Client: The target is dodecin: MATTSINSGAIKIVELVGISKKSFDDAAAQAVKKASESIKGITGVEIISQSAKVSNGKITQYRANVKLAFAVK
My starting nanobody is: QVQLVESGGGLVQPGGSLRLSCAASGFRFFLKSMIWVRQAPGKGPEWIAYILLTGEIYRDDSTKGRFTISRDNAKNTLYLQMTSLKPEDTALYYCARDRFPLGGPDYRGPGTQVTVSS

Modelled complex:
């Protein structure tokens, strides 16, 4: 039975900021990776926003603000 | 544009094997949970295998042990390895993208036909 198939119940949403020196995609991946260390059954990710730290005309940090979805029992 | 294109179907004898591919483009594949679905003539769609964006896998009991879902995020490609095929596996097989947050397909490919017959 798929973890996303719910006849009744709730979906828990958590919001994280993933951080990377490499790229926005890696920033999102870091958020998923870290969350999955303690959360099973993460079925979906929504990118809310992306932002970057700039120093001396260069991007020095990539940030992805994401929502992650998983089922609540 | 979201695009999903399946390949690898065909006619195969009972007991045979096939490997289906689903090439994805137009979205961040690595952030999406993905589904293999089949639909036989006169029947509704049947979810057969589900792989989360984290790599966690959920399979239907009827094909458990014979069908293996996998993904290659570097190639934006979803796979279904089918073995020990039976005539009742005859169906149109398509991949679908899972919808945030409740799940369920929001986009699907046109499918690839699998026919298992002597």
């Amino acid at each position: 039975m798929a973890t996303t198939s719910i006849n009744s119940g709730a979906i828990k949403i958590v919001e994280l900021v993933g951080i990377s020196k490499k790229s926005f995609d890696d920033a999102a991946a870091q958020a998923v990776k870290k969350a999955s260390e303690s959360i099973k059954g993460i079925t979906g990710v929504e990118i809310i926003s992306q932002s970057a730290k700039v120093s001396n005309g260069k991007i020095t940090q990539y940030r992805a603000n994401v929502k992650l979805a998983f089922a609540v029992k | 544009q979201v695009q999903l294109v399946e390949s690898g179907g065909g006619l195969v004898q009972p007991g045979g094997s096939l490997r289906l591919s689903c090439a994805a483009s137009g979205f961040r594949f690595f952030l999406k949970s993905m589904i293999w679905v089949r639909q036989a003539p006169g029947k509704g769609p049947e979810w057969i295998a589900y792989i989360l964006l984290t790599g966690e896998i959920y399979r239907d009991d009827s094909t458990k042990g014979r069908f293996t879902i996998s993904r290659d995020n570097a190639k934006n490609t979803l796979y279904l390895q089918m073995t020990s095929l039976k005539p009742e596996d005859t169906a149109l097989y398509y991949c679908a993208r899972d919808r945030f947050p409740l799940g369920g397909p929001d986009y699907r490919g046109p499918g690839t036909q699998v026919t298992v017959s002597s």

Consultant: All structures and binding effects here are computed predictions, not experimental measurements.

Client: Numbering each chain sequentially, should the binder with serine 33 to glycine, tyrosine 50 to arginine and aspartate 98 to leucine be considered a gain-of-binding candidate?

Consultant: No, predicted binding is neutral, so the starting design remains the incumbent. Binder Ser33's hydrogen bond to target Thr43 and Tyr50's packing against target Thr4 disappear. A new backbone hydrogen bond from binder Pro101 to Thr43 may compensate.

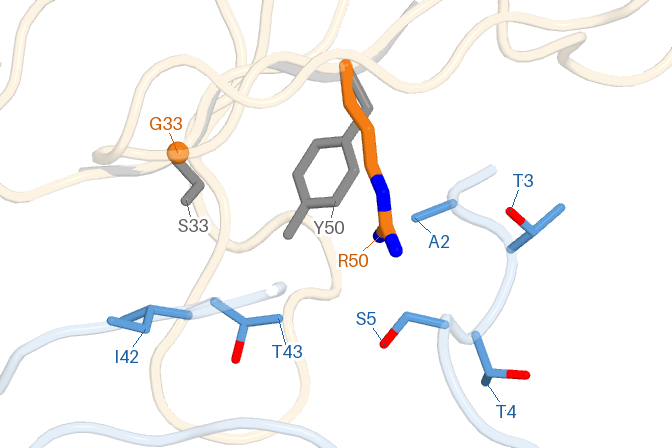
Tyrosine 50 to arginine and serine 33 to glycine near target Thr4 and Thr43, with old side chains gray, new ones orange and target residues blue. Here and below, any dashes link polar atoms that lie close in one sampled model; a bond that most other predictions lack is treated as absent in the text.

Client: After aspartate 98 to glycine alone, how well does it bind?

Consultant: Probably about as well as before, so the incumbent stays. This CDR3 aspartate only grazes target Thr4 and Thr43, leaving little to lose.

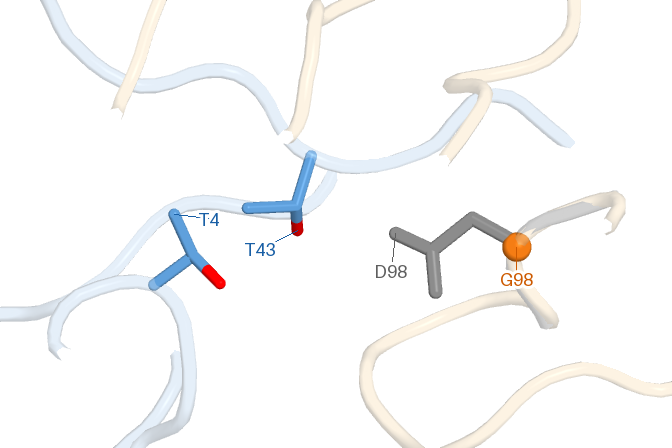
Aspartate 98 to glycine near target Thr4 and Thr43.

Client: Can I order tyrosine 50 to arginine, leucine 52 to serine and phenylalanine 100 to valine without losing binding?

Consultant: No, predicted binding drops sharply, and no reliable pose emerges. Binder Phe100 lies across target strand residues Gly44 to Glu46 and Lys67 to Ala69. Valine may be too small to replace it, though the mutations share the blame.

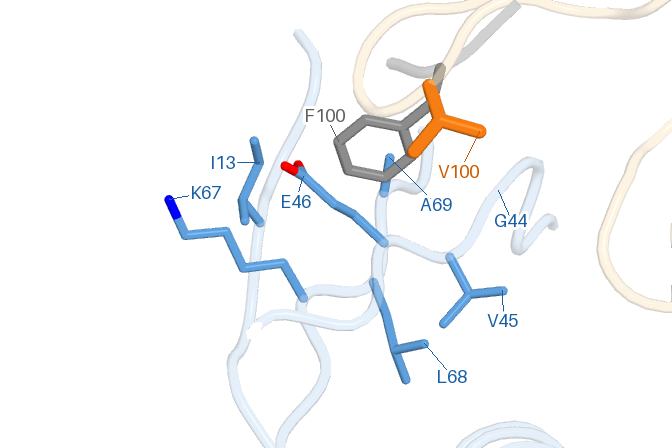
Phenylalanine 100 to valine near target Val45, Lys67 and Ala69.

Client: Do arginine 28 to glutamine, phenylalanine 30 to isoleucine and threonine 54 to leucine gain binding?

Consultant: No, a large loss is predicted, with no dependable placement. In CDR1, Arg28 forms a salt bridge with target Asp25, while Phe30 rests on the same helix. Removing both charge and ring may undo that grip.

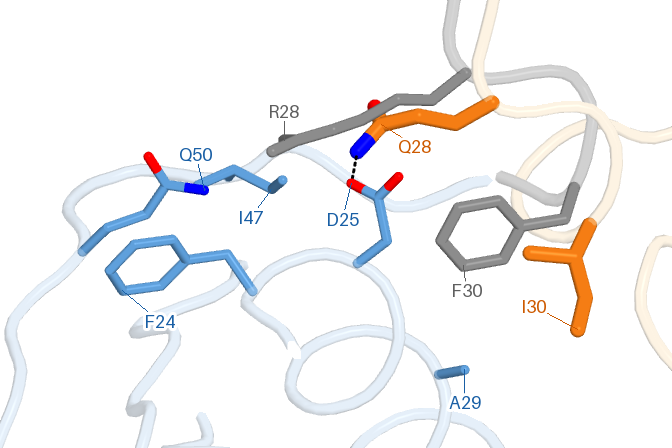
Arginine 28 to glutamine and phenylalanine 30 to isoleucine near target Asp25 and Ala29.

Client: How does it bind after serine 33 to tyrosine?

Consultant: Probably far less well, and the modelled pose becomes uncertain. Binder Ser33 hydrogen-bonds to the backbone of target Thr43. Since glycine is tolerated in the first candidate, crowding seems a likelier cause than the lost bond.

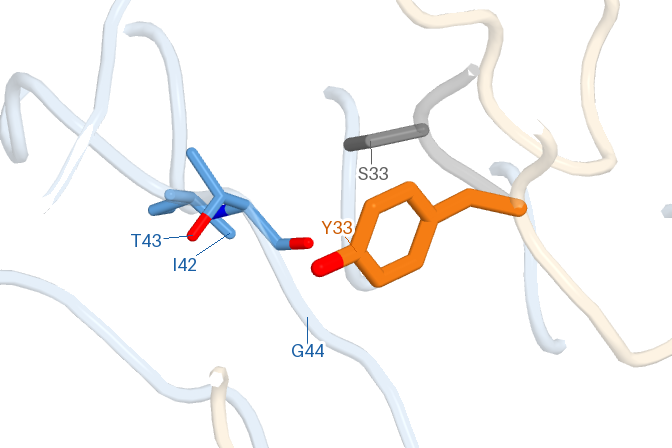
Serine 33 to tyrosine near target Thr43.

Client: Can I safely order leucine 52 to asparagine, leucine 53 to proline and leucine 102 to isoleucine?

Consultant: Yes, predicted binding improves, making this the incumbent. In CDR2, Asn52 hydrogen-bonds to the backbone of target Ile42, and binder Leu31 gains a backbone bond with target Val45. Positions 53 and 102 lose packing, so satisfying the target's backbone may matter more, though no mutation is isolated.

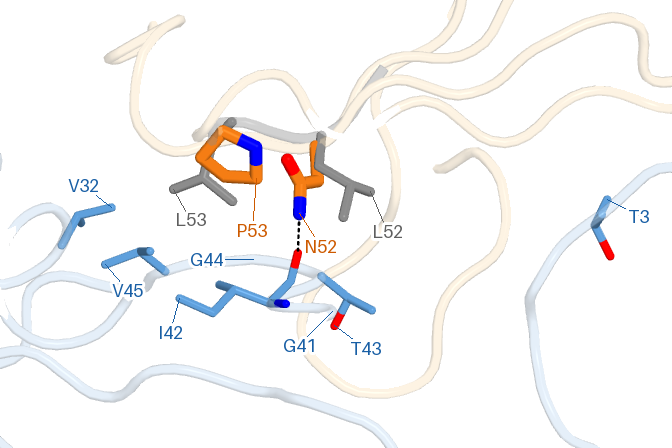
Leucine 53 to proline and leucine 52 to asparagine near target Ile42 and Val45.

Client: Does adding lysine 32 to tyrosine, aspartate 98 to glycine and glycine 104 to glutamate count as a gain?

Consultant: Yes, it gains predicted binding and becomes the incumbent. None of the new residues holds a steady target contact, so the benefit may be indirect: binder Pro53, Glu56 and Phe100 now settle against target Ile42, Lys40 and Ile13, respectively.

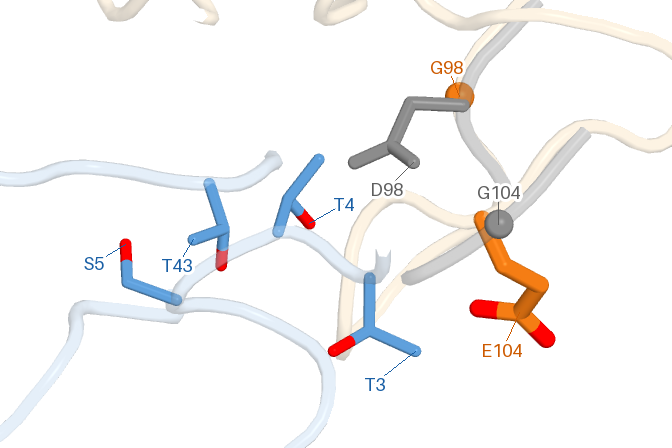
Glycine 104 to glutamate and aspartate 98 to glycine near target Thr4, Ser5 and Thr43.

Client: After arginine 28 to serine, asparagine 52 to phenylalanine and phenylalanine 100 to tyrosine, how is binding?

Consultant: It is predicted to be much weaker, without a trustworthy pose. Serine cannot keep the salt bridge to target Asp25, nor phenylalanine the side-chain hydrogen bond to target Ile42. Tyrosine's own effect is unclear.

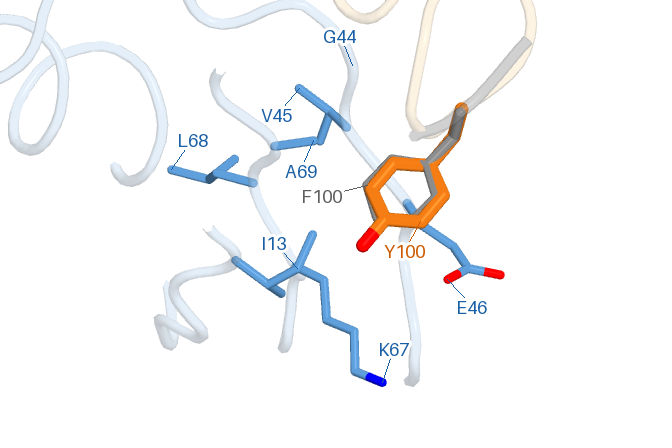
Phenylalanine 100 to tyrosine near target Ile13, Glu46 and Lys67.

Client: Can I order arginine 28 to asparagine, asparagine 52 to lysine and isoleucine 102 to aspartate without worry?

Consultant: No, expect a steep drop. The salt bridge to target Asp25 and the hydrogen bond to target Ile42 both vanish. Binder Asp102 gains a backbone bond with target Ile6, apparently too little compensation.

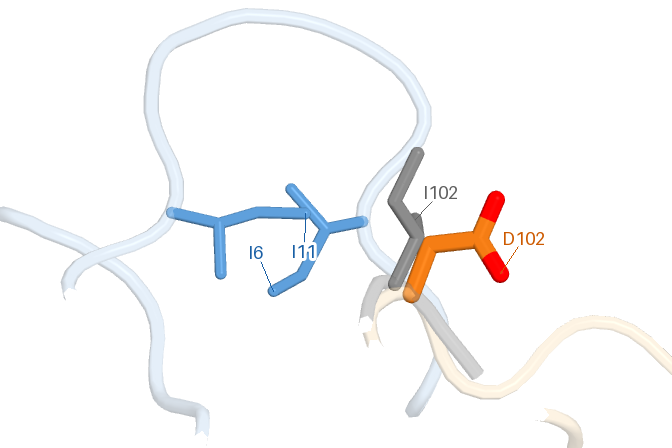
Isoleucine 102 to aspartate near target Ile6 and Ile11.

Client: Is proline 53 to methionine, with glutamate 56 to tyrosine and phenylalanine 100 to glutamate, a gain-of-binding candidate?

Consultant: No, it loses heavily in the predictions and finds no convincing pose. Glutamate at 100 would put a negative charge near target Glu46 and nonpolar Ile13. Losing binder Glu56's contacts with target Lys40 and Gly41 may also hurt.

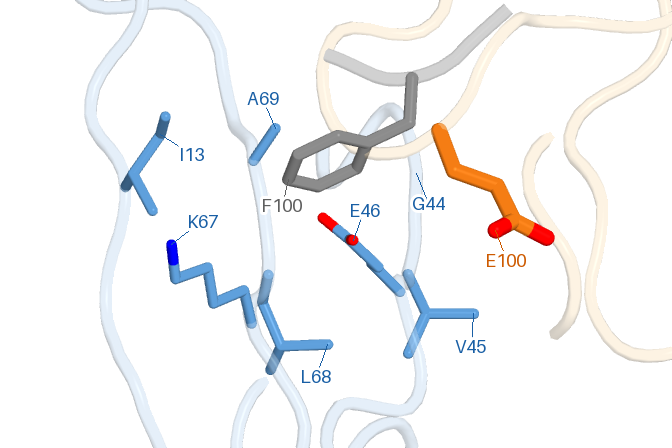
Phenylalanine 100 to glutamate near target Ile13, Glu46 and Lys67.

Client: How well does it bind after reverting tyrosine 32 to lysine?

Consultant: About as well, by prediction, so the incumbent keeps Tyr32. Lysine merely brushes target Val45, and tyrosine seems unnecessary for the earlier gain.

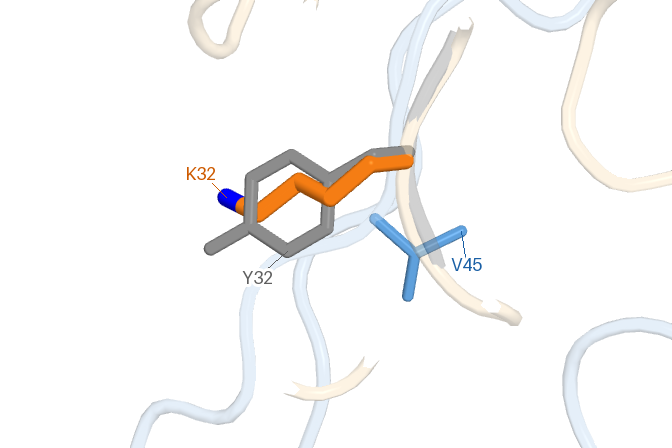
Tyrosine 32 to lysine near target Val45.

Client: Are leucine 31 to valine, serine 33 to leucine and proline 53 to leucine safe to order?

Consultant: No, predicted binding falls a long way. Binder position 31 loses its backbone bond with target Val45 and its reach to target Ile47, while 33 trades its hydrogen bond to target Thr43 for packing. Broader hydrophobic contact from binder Leu53 does not rescue it.

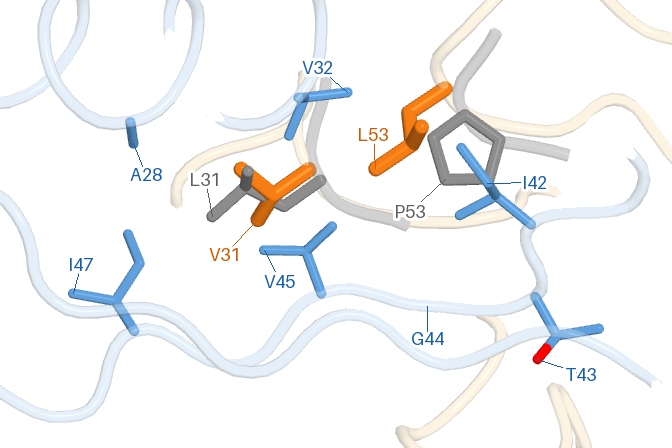
Leucine 31 to valine and proline 53 to leucine near target Val32, Ile42, Val45 and Ile47.

Client: Do asparagine 52 to leucine, isoleucine 57 to threonine and glutamate 104 to glycine bring a gain?

Consultant: No, this candidate loses predicted binding. Binder Leu52 touches target Gly41 and Thr43 but lacks the hydrogen bond to target Ile42. Positions 57 and 104 make little contact, so 52 is the likeliest cause.

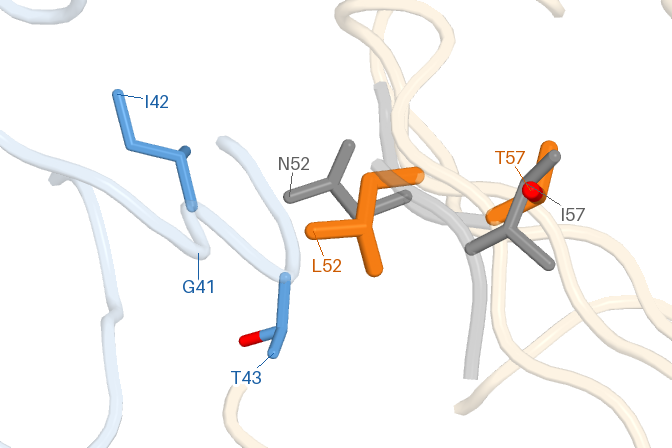
Asparagine 52 to leucine and isoleucine 57 to threonine near target Gly41, Ile42 and Thr43.

Client: After glycine 103 to glutamate, how well does it bind?

Consultant: Much less well, the predictions suggest. Binder Glu103 presses against target Thr43, and binder Leu31 loses its backbone bond with target Val45. A side chain here may push the binder out of position.

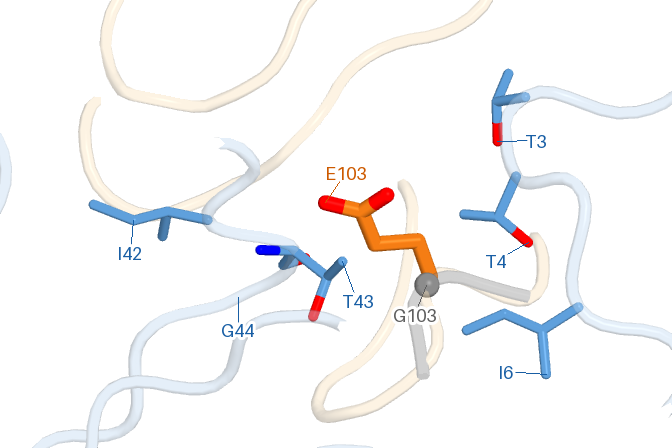
Glycine 103 to glutamate near target Thr4 and Thr43.

Client: Can I order arginine 28 to lysine without losing binding?

Consultant: Yes, binding is expected to improve, and this becomes the incumbent. Lysine keeps the salt bridge with target Asp25 and the packing against target Ile47, but drops the hydrogen bond to target Gln50. These contacts do not explain the gain.

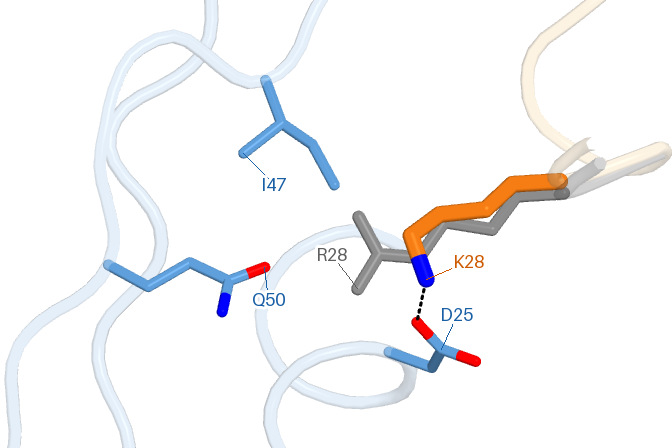
Arginine 28 to lysine near target Asp25, Ile47 and Gln50.

Client: Should phenylalanine 30 to tryptophan, phenylalanine 100 to asparagine and proline 101 to methionine be considered a gain?

Consultant: No, predicted binding is far worse, with no reliable complex. Tryptophan may crowd the target helix at Ala28 and Ala29, asparagine lacks phenylalanine's broad nonpolar face, and methionine may loosen the binder backbone that bonds to target Thr43. Their effects cannot be separated.

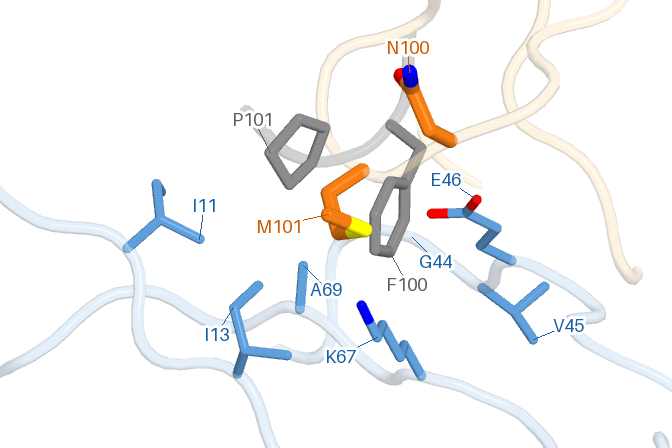
Phenylalanine 100 to asparagine and proline 101 to methionine near target Ile13, Val45 and Ala69.

Client: Which candidate is best overall?

Consultant: The incumbent carrying Lys28, Tyr32, Asn52, Pro53, Gly98, Ile102 and Glu104. It has a confidently modelled interface and is predicted to bind far better than the start.
Its sequence is: QVQLVESGGGLVQPGGSLRLSCAASGFKFFLYSMIWVRQAPGKGPEWIAYINPTGEIYRDDSTKGRFTISRDNAKNTLYLQMTSLKPEDTALYYCARGRFPIGEPDYRGPGTQVTVSS

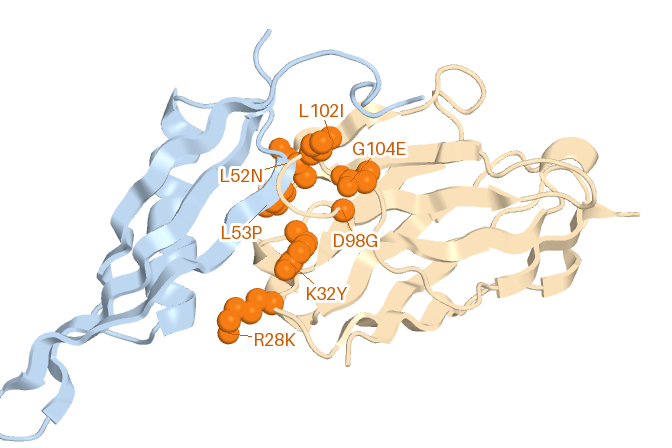
The final complex, with the target pale blue, the binder pale orange and side chains that differ from the start as orange spheres.

Client: What does dodecin want from a binder?

Consultant: The predictions favor hydrogen bonds along target Gly41 to Val45, supplied by binder Ser33, Asn52 and Glu56 and the backbones of Leu31 and Pro101. They also favor a positive charge at binder 28, preferably lysine, facing target Asp25, with phenylalanine at 30 against the helix and at 100 across the strands.

The clearest things to avoid are bulk at binder 33 and glutamate in place of Gly103. Candidates that neutralize 28 or replace Asn52 or Phe100 also fare poorly, though that evidence comes from combined mutations.